Client: What is the target?

Consultant: An N-acetyltransferase, or possibly one domain of it, from a Candidatus Bathyarchaeota archaeon. The site is a patch of strands, with neighbouring loops and a bit of helix, that mixes hydrophobic and charged side chains.

Client: Here is the target sequence: MCRMITPLAGEVVIKYAEPENLPSIIEINRSELPENYPPSFFMDLLERFPNYFLVAVLAQTGEVVGYVMCRIEVGFPSEGGFSVVRKGHIVSLAVKKQFHGRGVGAILMKSVLDEMIRNSIDESFLEVRISNENAIRLYRKLGYEVVREIPHYYLDGTSGLLMVKKLR

And the starting nanobody, numbered sequentially rather than by an antibody scheme: QVQLQESGGGLVQAGGSLRLSCAASGSDSDIYIMGWYRQAPGKQRELVAHSDEYGKTLYADSVKGRFTISRDNAKNTVYLQMNSLKPEDTAVYYCNAFKLDTDGKIEEYWGQGTQVTVSS

Predicted structure:
């Protein structure tokens, strides 16, 4: 039985990812993002963090049009201090180009953030290319703030921004 | 379960150096934070340094500039390079580590400690 998360954009439904989705997820990753992971990495995150690996599917056909995958981590608060907190790391978010501009990325992110809040995760964080203005705007609208620049973070030498959202 | 084994403690003259090591074994999942605490006789255990899996480090003010924590994630091993040692650094040094359990709750593990004695 598919576990559904209530759809917000009539044609698109958010679901927990399943192993049979992986070929479609990997294809979207390779076509939409420069950061590509081996198939074993996708499977690892799906097995270890299934509630934080979501797909956006077309309700009528079941076609996967986007995904978000996360890792739950333990670390220090992004703003400093010696306490130990649980963090939701947005590892990868991608939507097929033909579905851009319809809020699918926002729905995927809102849905996974709701999961984190339900499970008392303390903060969420992500890295984003400094040149990716559209993604940065999306994350700011979702309540993420830039906390620092990571020089030369990406393989092509592009700097990244560390963005954080406090969840509690 | 996770077992932490410290080594490298001993007796050293003030101004000298020691390097502590701590190897984790028996972990079936990621170890997110590894670090060091110390406890001098009659005092409370205090943080010395932590390192997360990304190489971010935190140090107690009393050791900044003198101690360096580093980590080899492939070996699940953390190191503490202690330079410019002072008699006040005399303590039992404990390794600690943080993981998540299968329910996503934080688990904390401790080693048995290694003695560091700094003579004046």
């Amino acid at each position: 039985m598919c576990r559904m998360i209530t759809p917000l954009a009539g044609e698109v439904v958010i679901k927990y990812a399943e192993p049979e989705n992986l070929p479609s997820i990997i294809e979207i990753n390779r076509s939409e993002l420069p950061e590509n992971y081996p198939p074993s990495f996708f499977m690892d995150l799906l097995e270890r963090f299934p509630n934080y690996f979501l797909v956006a599917v077309l309700a009528q056909t079941g076609e996967v049009v986007g995904y978000v995958m996360c890792r739950i981590e333990v670390g220090f608060p992004s703003e400093g201090g010696f306490s130990v907190v649980r963090k939701g790391h947005i590892v990868s978010l991608a939507v097929k180009k033909q579905f851009h501009g319809r809020g699918v990325g926002a729905i995927l992110m809102k849905s996974v953030l709701d999961e984190m809040i339900r499970n008392s995760i303390d903060e969420s964080f992500l890295e984003v290319r400094i040149s990716n203005e559209n993604a940065i705007r999306l994350y700011r609208k979702l309540g993420y703030e830039v906390v620092r620049e990571i020089p030369h973070y990406y393989l092509d030498g592009t700097s990244g921004l560390l963005m954080v959202k406090k969840l509690r | 379960q996770v077992q932490l084994q410290e080594s490298g403690g001993g007796l050293v003259q003030a101004g000298g150096s020691l390097r502590l090591s701590c190897a984790a074994s028996g972990s079936d999942s990621d170890i997110y934070i590894m670090g060091w605490y110390r406890q001098a006789p009659g005092k409370q255990r205090e943080l010395v340094a932590h390192s997360d899996e990304y190489g971010k480090t935190l140090y107690a003010d009393s050791v900044k500039g003198r101690f360096t924590i580093s980590r080899d994630n492939a070996k699940n091993t953390v190191y503490l390079q202690m330079n410019s040692l002072k008699p006040e650094d005399t303590a039992v040094y404990y390794c600690n580590a943080f993981k998540l359990d299968t329910d996503g709750k934080i688990e904390e593990y401790w080693g048995q400690g290694t003695q560091v004695t700094v003579s004046s």

Consultant: All structures and binding outcomes here are predictions, with no measurements behind them. Mutations are in the binder, and each design is compared with the baseline, the best so far.

Client: Does p.Phe98Tyr + p.Ile106Met make the binder bind better?

Consultant: No, predicted binding is far worse. In baseline CDR3, Phe98 rests on target Val84, and Ile106 on target Val74, Val84 and Arg86. An added hydroxyl or an unbranched chain may fit this greasy patch poorly, but the variant has no reliable pose to check.

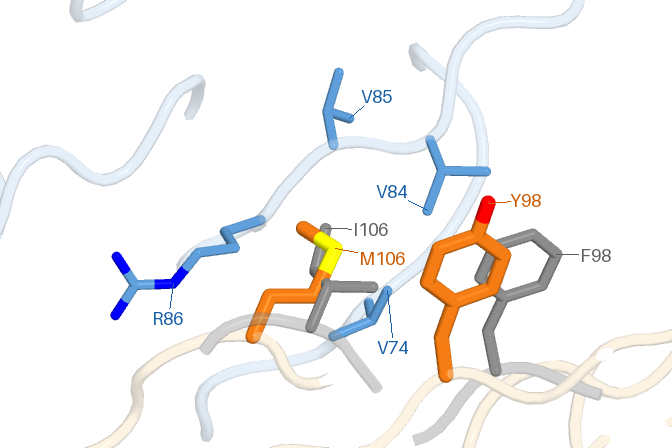
p.Ile106Met and p.Phe98Tyr by target Val74, Val84 and Arg86, with old side chains gray, new ones orange and the target's blue. Dashes in these pictures mark polar contacts in a single prediction; the discussion ignores those that don't recur across predictions.

Client: Which direction does affinity move with p.Ile31Met + p.Ile106Met?

Consultant: Sharply downward in the prediction, again without a trustworthy pose. Binder Ile31, in CDR1, has no consistent target contact, so suspicion falls on the repeated Met106, though it isn't isolated.

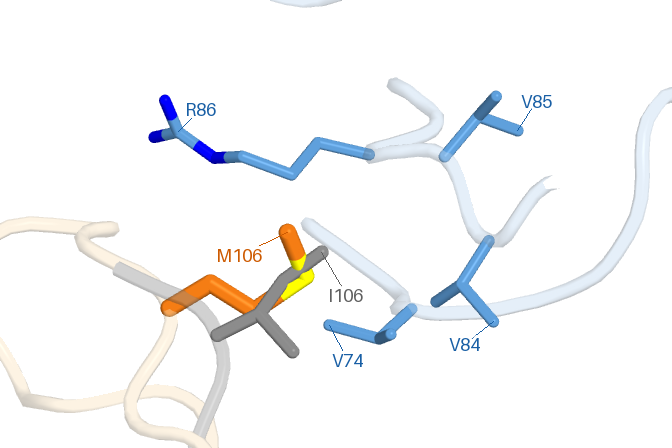
p.Ile106Met by target Val74, Val84, Val85 and Arg86.

Client: How would you categorise p.His50Trp + p.Glu53Asp + p.Leu100Val?

Consultant: Strongly affinity-reducing, as modelled, with placement uncertain. In baseline CDR2, His50 lies against target Phe76 and Glu53 forms a salt bridge with target Arg71; CDR3's Leu100 covers target Ile72, Val74 and Arg86. Tryptophan may crowd its spot, while aspartate and valine may fall short.

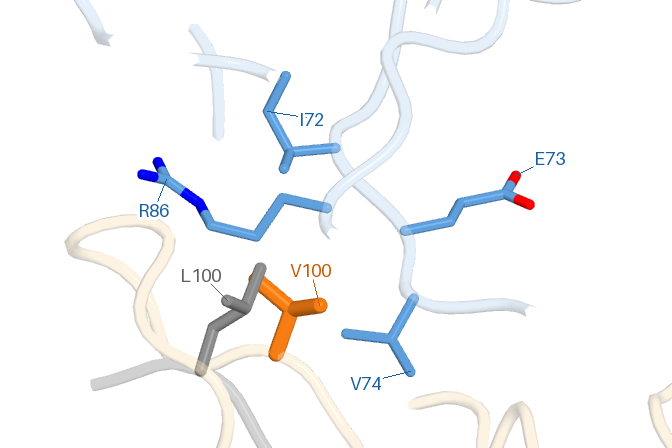
p.Leu100Val by target Ile72, Glu73, Val74 and Arg86.

Client: Briefly, how does p.Lys56Glu + p.Leu58Lys change binding?

Consultant: It boosts predicted binding, and this becomes the baseline. Both CDR2 positions still touch target Phe76, and Lys58 also keeps target Phe82, plausibly because lysine's hydrocarbon stem can stand in for leucine. These unchanged contacts don't explain the gain.

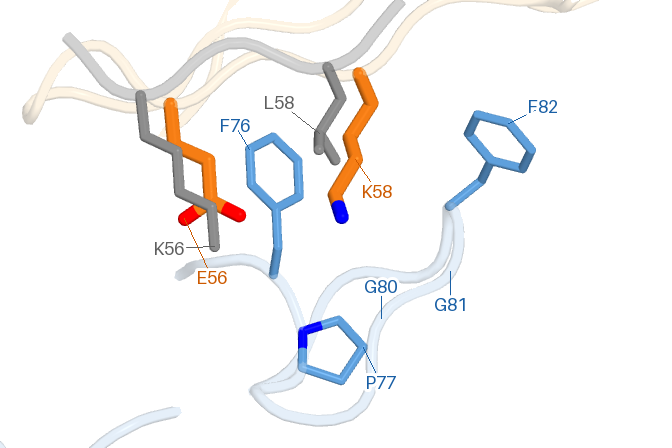
p.Leu58Lys and p.Lys56Glu by target Phe76 and Phe82.

Client: Does p.Tyr32Glu + p.Tyr54Gly improve binding?

Consultant: No, computed binding falls steeply, leaving no dependable pose. Binder Tyr32 hydrogen-bonds to the target's Ile72 backbone and lies over its Glu73 and Val74; binder Tyr54 stacks against and hydrogen-bonds to that same Glu73. Both rings go, and the new glutamate may repel the target's.

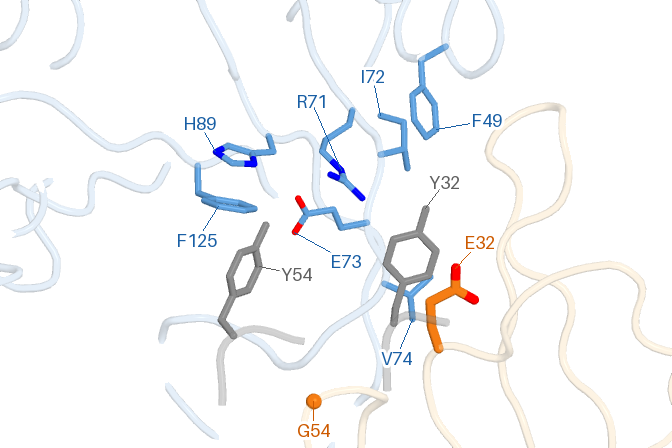
p.Tyr32Glu and p.Tyr54Gly by target Arg71, Ile72, Glu73 and Val74.

Client: Which way does affinity go with p.His50Asn + p.Lys99Ile?

Consultant: It is predicted to stay about level, so the baseline stands. Binder Asn50 meets target Phe76 as histidine does, suggesting a ring isn't essential there. Binder position 99 only grazes target Val74 either way, and binder Ile106 picks up target Val85.

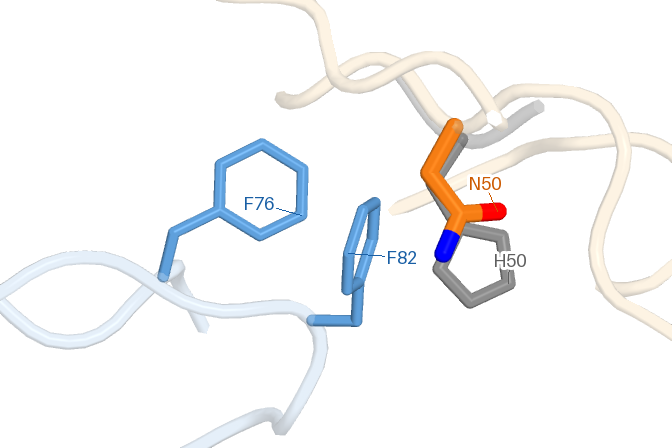
p.His50Asn by target Phe76 and Phe82.

Client: Where do you class p.Asp52Ile + p.Glu56Phe + p.Lys58Leu?

Consultant: As heavily affinity-reducing in the model. Binder Ile52 and Leu58 stay on target Phe76, but Leu58 misses target Phe82, and binder Phe56 moves from Phe76 to target Arg148. Binder Tyr54 gains target Glu127 and Ile150, while binder Ile33 loses both target valines and the Glu53 salt bridge breaks. A greasier CDR2 seems to shift the whole binder.

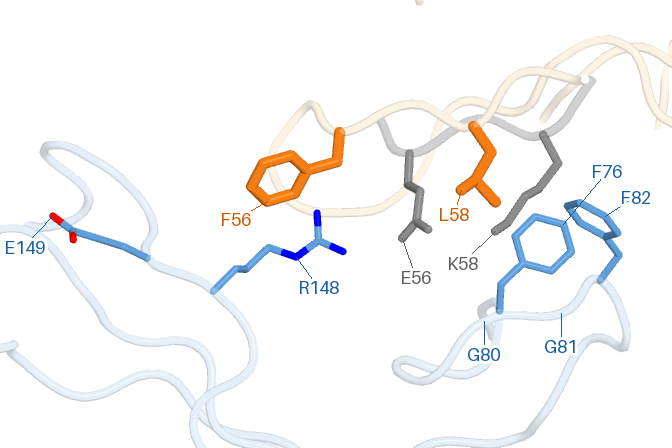
p.Lys58Leu and p.Glu56Phe with target Phe76, Phe82 and Arg148.

Client: What does p.Asp52Val + p.Tyr54Phe do to binding?

Consultant: It badly erodes predicted binding, and no clear pose emerges. Phenylalanine lacks the hydroxyl that binder Tyr54 can offer target Glu73. Binder Asp52, against target Phe76, again turns hydrophobic, so either change could be responsible.

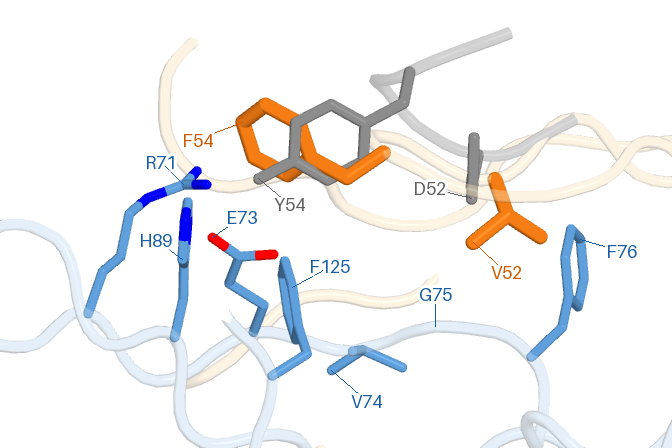
p.Tyr54Phe and p.Asp52Val, laid onto the baseline pose, by target Glu73 and Phe76.

Client: Is binding better with p.Tyr32Ile + p.Gly104Asp?

Consultant: No, it is predicted to be much worse, with the pose unresolved. Isoleucine can't reproduce binder Tyr32's combination of flat ring and hydrogen-bonding hydroxyl. Binder Gly104, in CDR3, bonds to target Arg86 through its backbone, and aspartate's effect there can't be separated out.

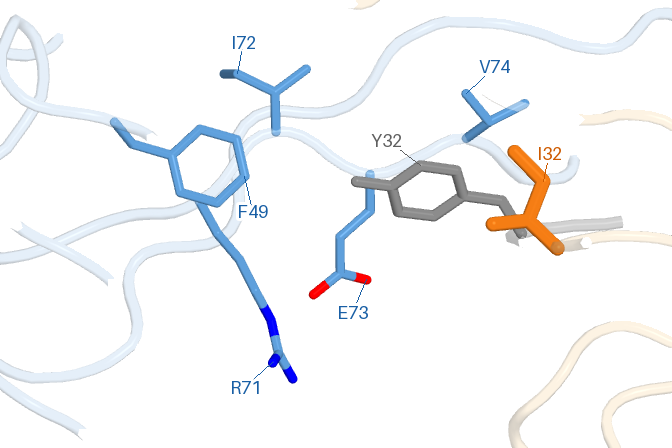
p.Tyr32Ile by target Ile72, Glu73 and Val74.

Client: Where does affinity head with p.Tyr32Trp + p.Ser51Asp + p.Phe98Ser?

Consultant: Far downward, as computed, without a convincing pose. Tryptophan may be too bulky for binder Tyr32's place, and serine removes the ring that binder Phe98 sets on target Val84. Binder Ser51 only brushes target Phe76.

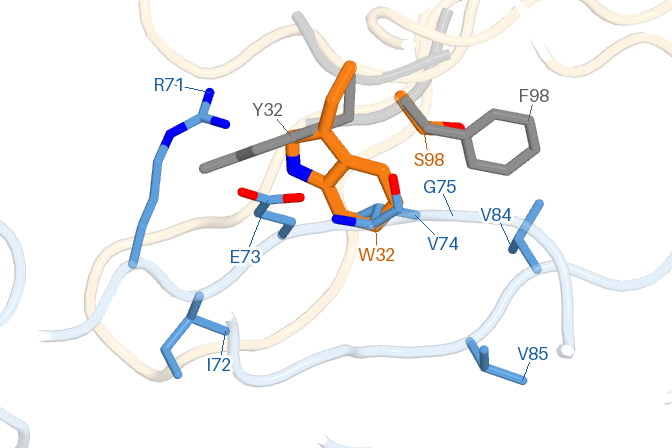
p.Tyr32Trp and p.Phe98Ser, overlaid on the baseline pose, by target Ile72, Val74 and Val84.

Client: Which category fits p.Ser29Ala + p.Leu100Phe?

Consultant: Strongly affinity-reducing by prediction, with no settled pose. Binder Ser29 hardly reaches target Arg48, whereas binder Leu100 nestles among target Ile72, Glu73, Val74 and Arg86. A rigid ring misfitting there is the likelier cause.

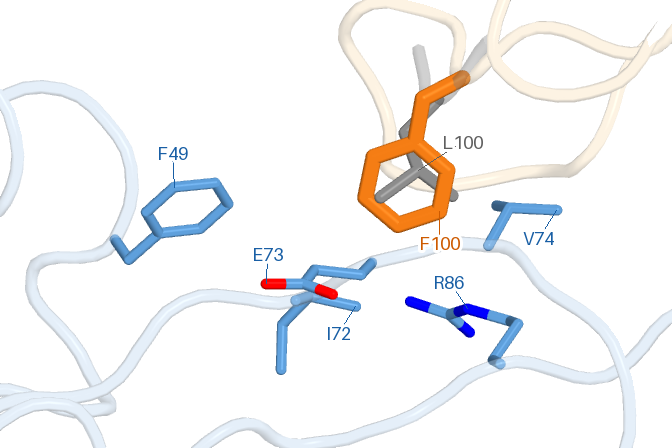
p.Leu100Phe by target Ile72, Glu73, Val74 and Arg86.

Client: In short, how does p.Tyr32Val + p.Glu56Ile affect binding?

Consultant: It erodes modelled binding severely, and the pose is uncertain. Valine is probably too short to replace binder Tyr32 along the target's Ile72 strand, while binder Glu56, on target Phe76, gives up its charge.

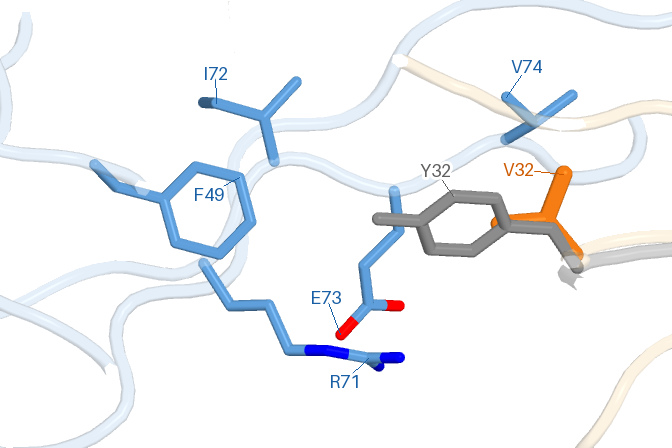
p.Tyr32Val, placed on the baseline pose, by target Ile72, Glu73 and Val74.

Client: Does p.Ser51Thr + p.Gly104Asn + p.Lys105Leu strengthen binding?

Consultant: Yes, predicted binding goes up, and all three enter the baseline. Binder Asn104 keeps glycine's backbone bond to target Arg86 and adds packing against target Phe49 and Ile72. Binder positions 51 and 105 still just skim target Phe76 and Arg86, respectively. Asn104 filling unused space is a plausible explanation, though it isn't tested alone.

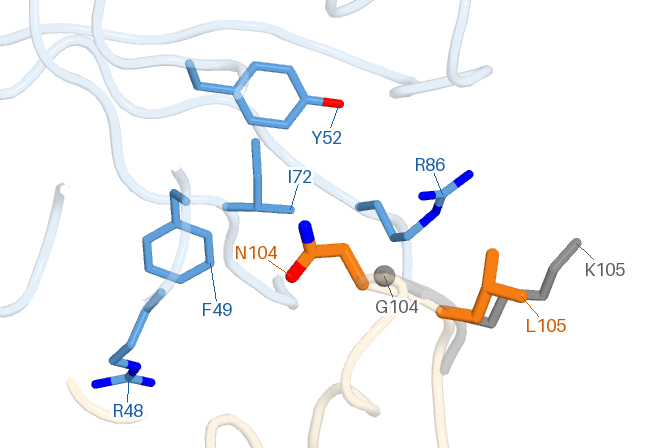
p.Gly104Asn and p.Lys105Leu near target Phe49, Ile72 and Arg86.

Client: How does affinity shift with p.Asp30Thr + p.Ile106Met?

Consultant: Downward, in the prediction. Binder Asp30 forms salt bridges with target Arg48 and Arg71, whereas neutral threonine holds no lasting contact. Binder Met106 trades target Val74 and Arg86 for Val84 and Val85. Binder Glu53 and Tyr54 also let go of target Arg71 and Glu73, suggesting a wider loosening.

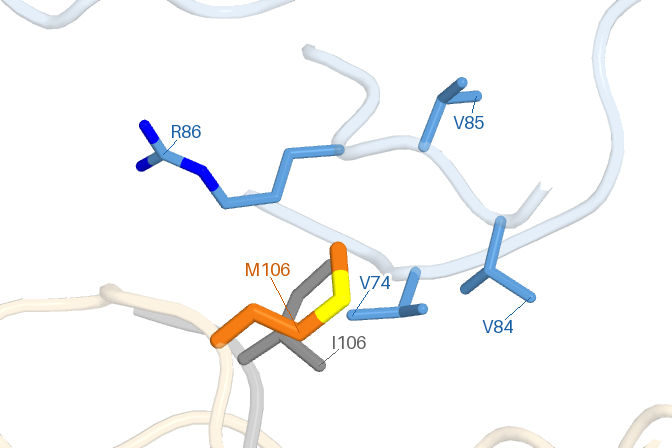
p.Ile106Met with target Val74, Val84, Val85 and Arg86.

Client: How do you categorise p.Glu53Gly + p.Tyr59Leu + p.Leu105Ile?

Consultant: Affinity-reducing, as computed. Glycine removes binder Glu53's salt bridge to target Arg71, and neighbouring Tyr54 stops packing against target Glu73. Binder positions 59 and 105 remain marginal, so the lost bridge is the main suspect.

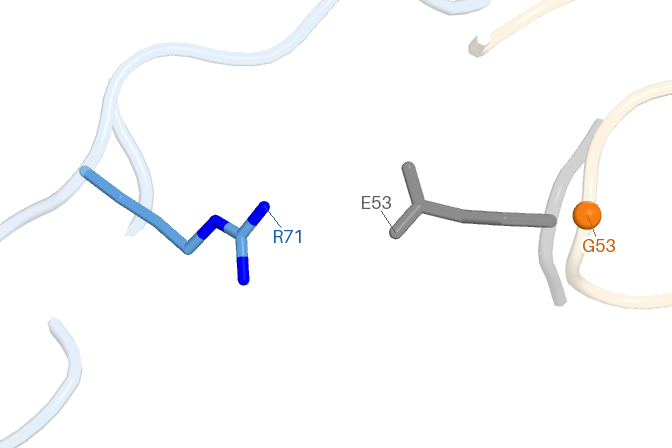
p.Glu53Gly by target Arg71.

Client: What effect does p.Ile33Val + p.Tyr59His have?

Consultant: It boosts predicted binding and becomes the baseline. In CDR1, the smaller Val33 keeps target Val74, Phe76 and Val84 but drops Gly75. Binder His59, like the tyrosine, scarcely meets target Phe82. The fit may be easier, but the contacts give no clear reason.

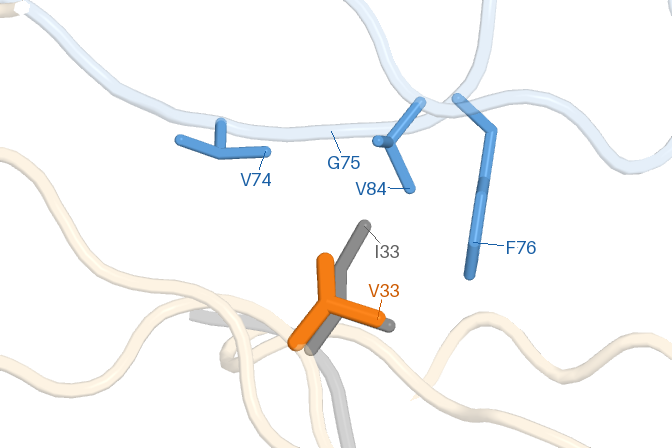
p.Ile33Val by target Val74, Gly75, Phe76 and Val84.

Client: Does p.Tyr32His + p.Glu53Asp + p.Phe98Trp help binding?

Consultant: No, predicted binding is far weaker. Binder His32 retains target Glu73 and Val74 but loses Arg71 and the Ile72 backbone bond. Binder Asp53 loses the Arg71 salt bridge, presumably for lack of reach. Binder Trp98 stays on target Val84, while binder Ile106 slips off target Val74.

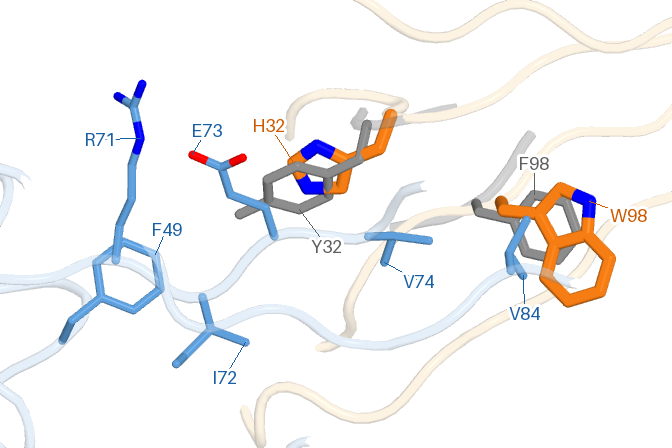
p.Tyr32His and p.Phe98Trp by target Arg71, Ile72, Val74 and Val84.

Client: Which design is best overall?

Consultant: The one carrying p.Ile33Val + p.Ser51Thr + p.Lys56Glu + p.Leu58Lys + p.Tyr59His + p.Gly104Asn + p.Lys105Leu. It is predicted to bind far better than the start, with a confidently modelled interface.

Its sequence is: QVQLQESGGGLVQAGGSLRLSCAASGSDSDIYVMGWYRQAPGKQRELVAHTDEYGETKHADSVKGRFTISRDNAKNTVYLQMNSLKPEDTAVYYCNAFKLDTDNLIEEYWGQGTQVTVSS

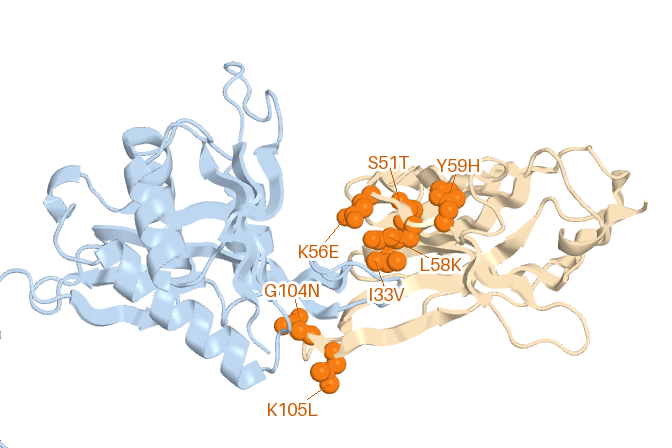
The final complex, target pale blue and binder pale orange, with side chains that differ from the start as orange spheres.

Client: So what does this target want from a binder?

Consultant: The predictions favor tyrosines at binder positions 32 and 54, hydrogen-bonding to the target's Ile72 backbone and Glu73, and acids at 30 and 53 facing its Arg71, with glutamate's length at 53. They favor Val33, Phe98, Leu100 and Ile106 over the target's hydrophobic strands, and Asn104, which in the final model packs on target Phe49 and Ile72 and hydrogen-bonds to Arg48. Around target Phe76 and Phe82, they favor polar His50, Asp52, Glu56 and Lys58 alongside framework Leu47.

Since every design combines mutations, individual blame is inferred. Still, the predictions argue against replacing Tyr32 or Tyr54, removing the acids facing target Arg71, resizing Phe98 or Leu100, putting methionine at 106, or making 52 and 56 hydrophobic.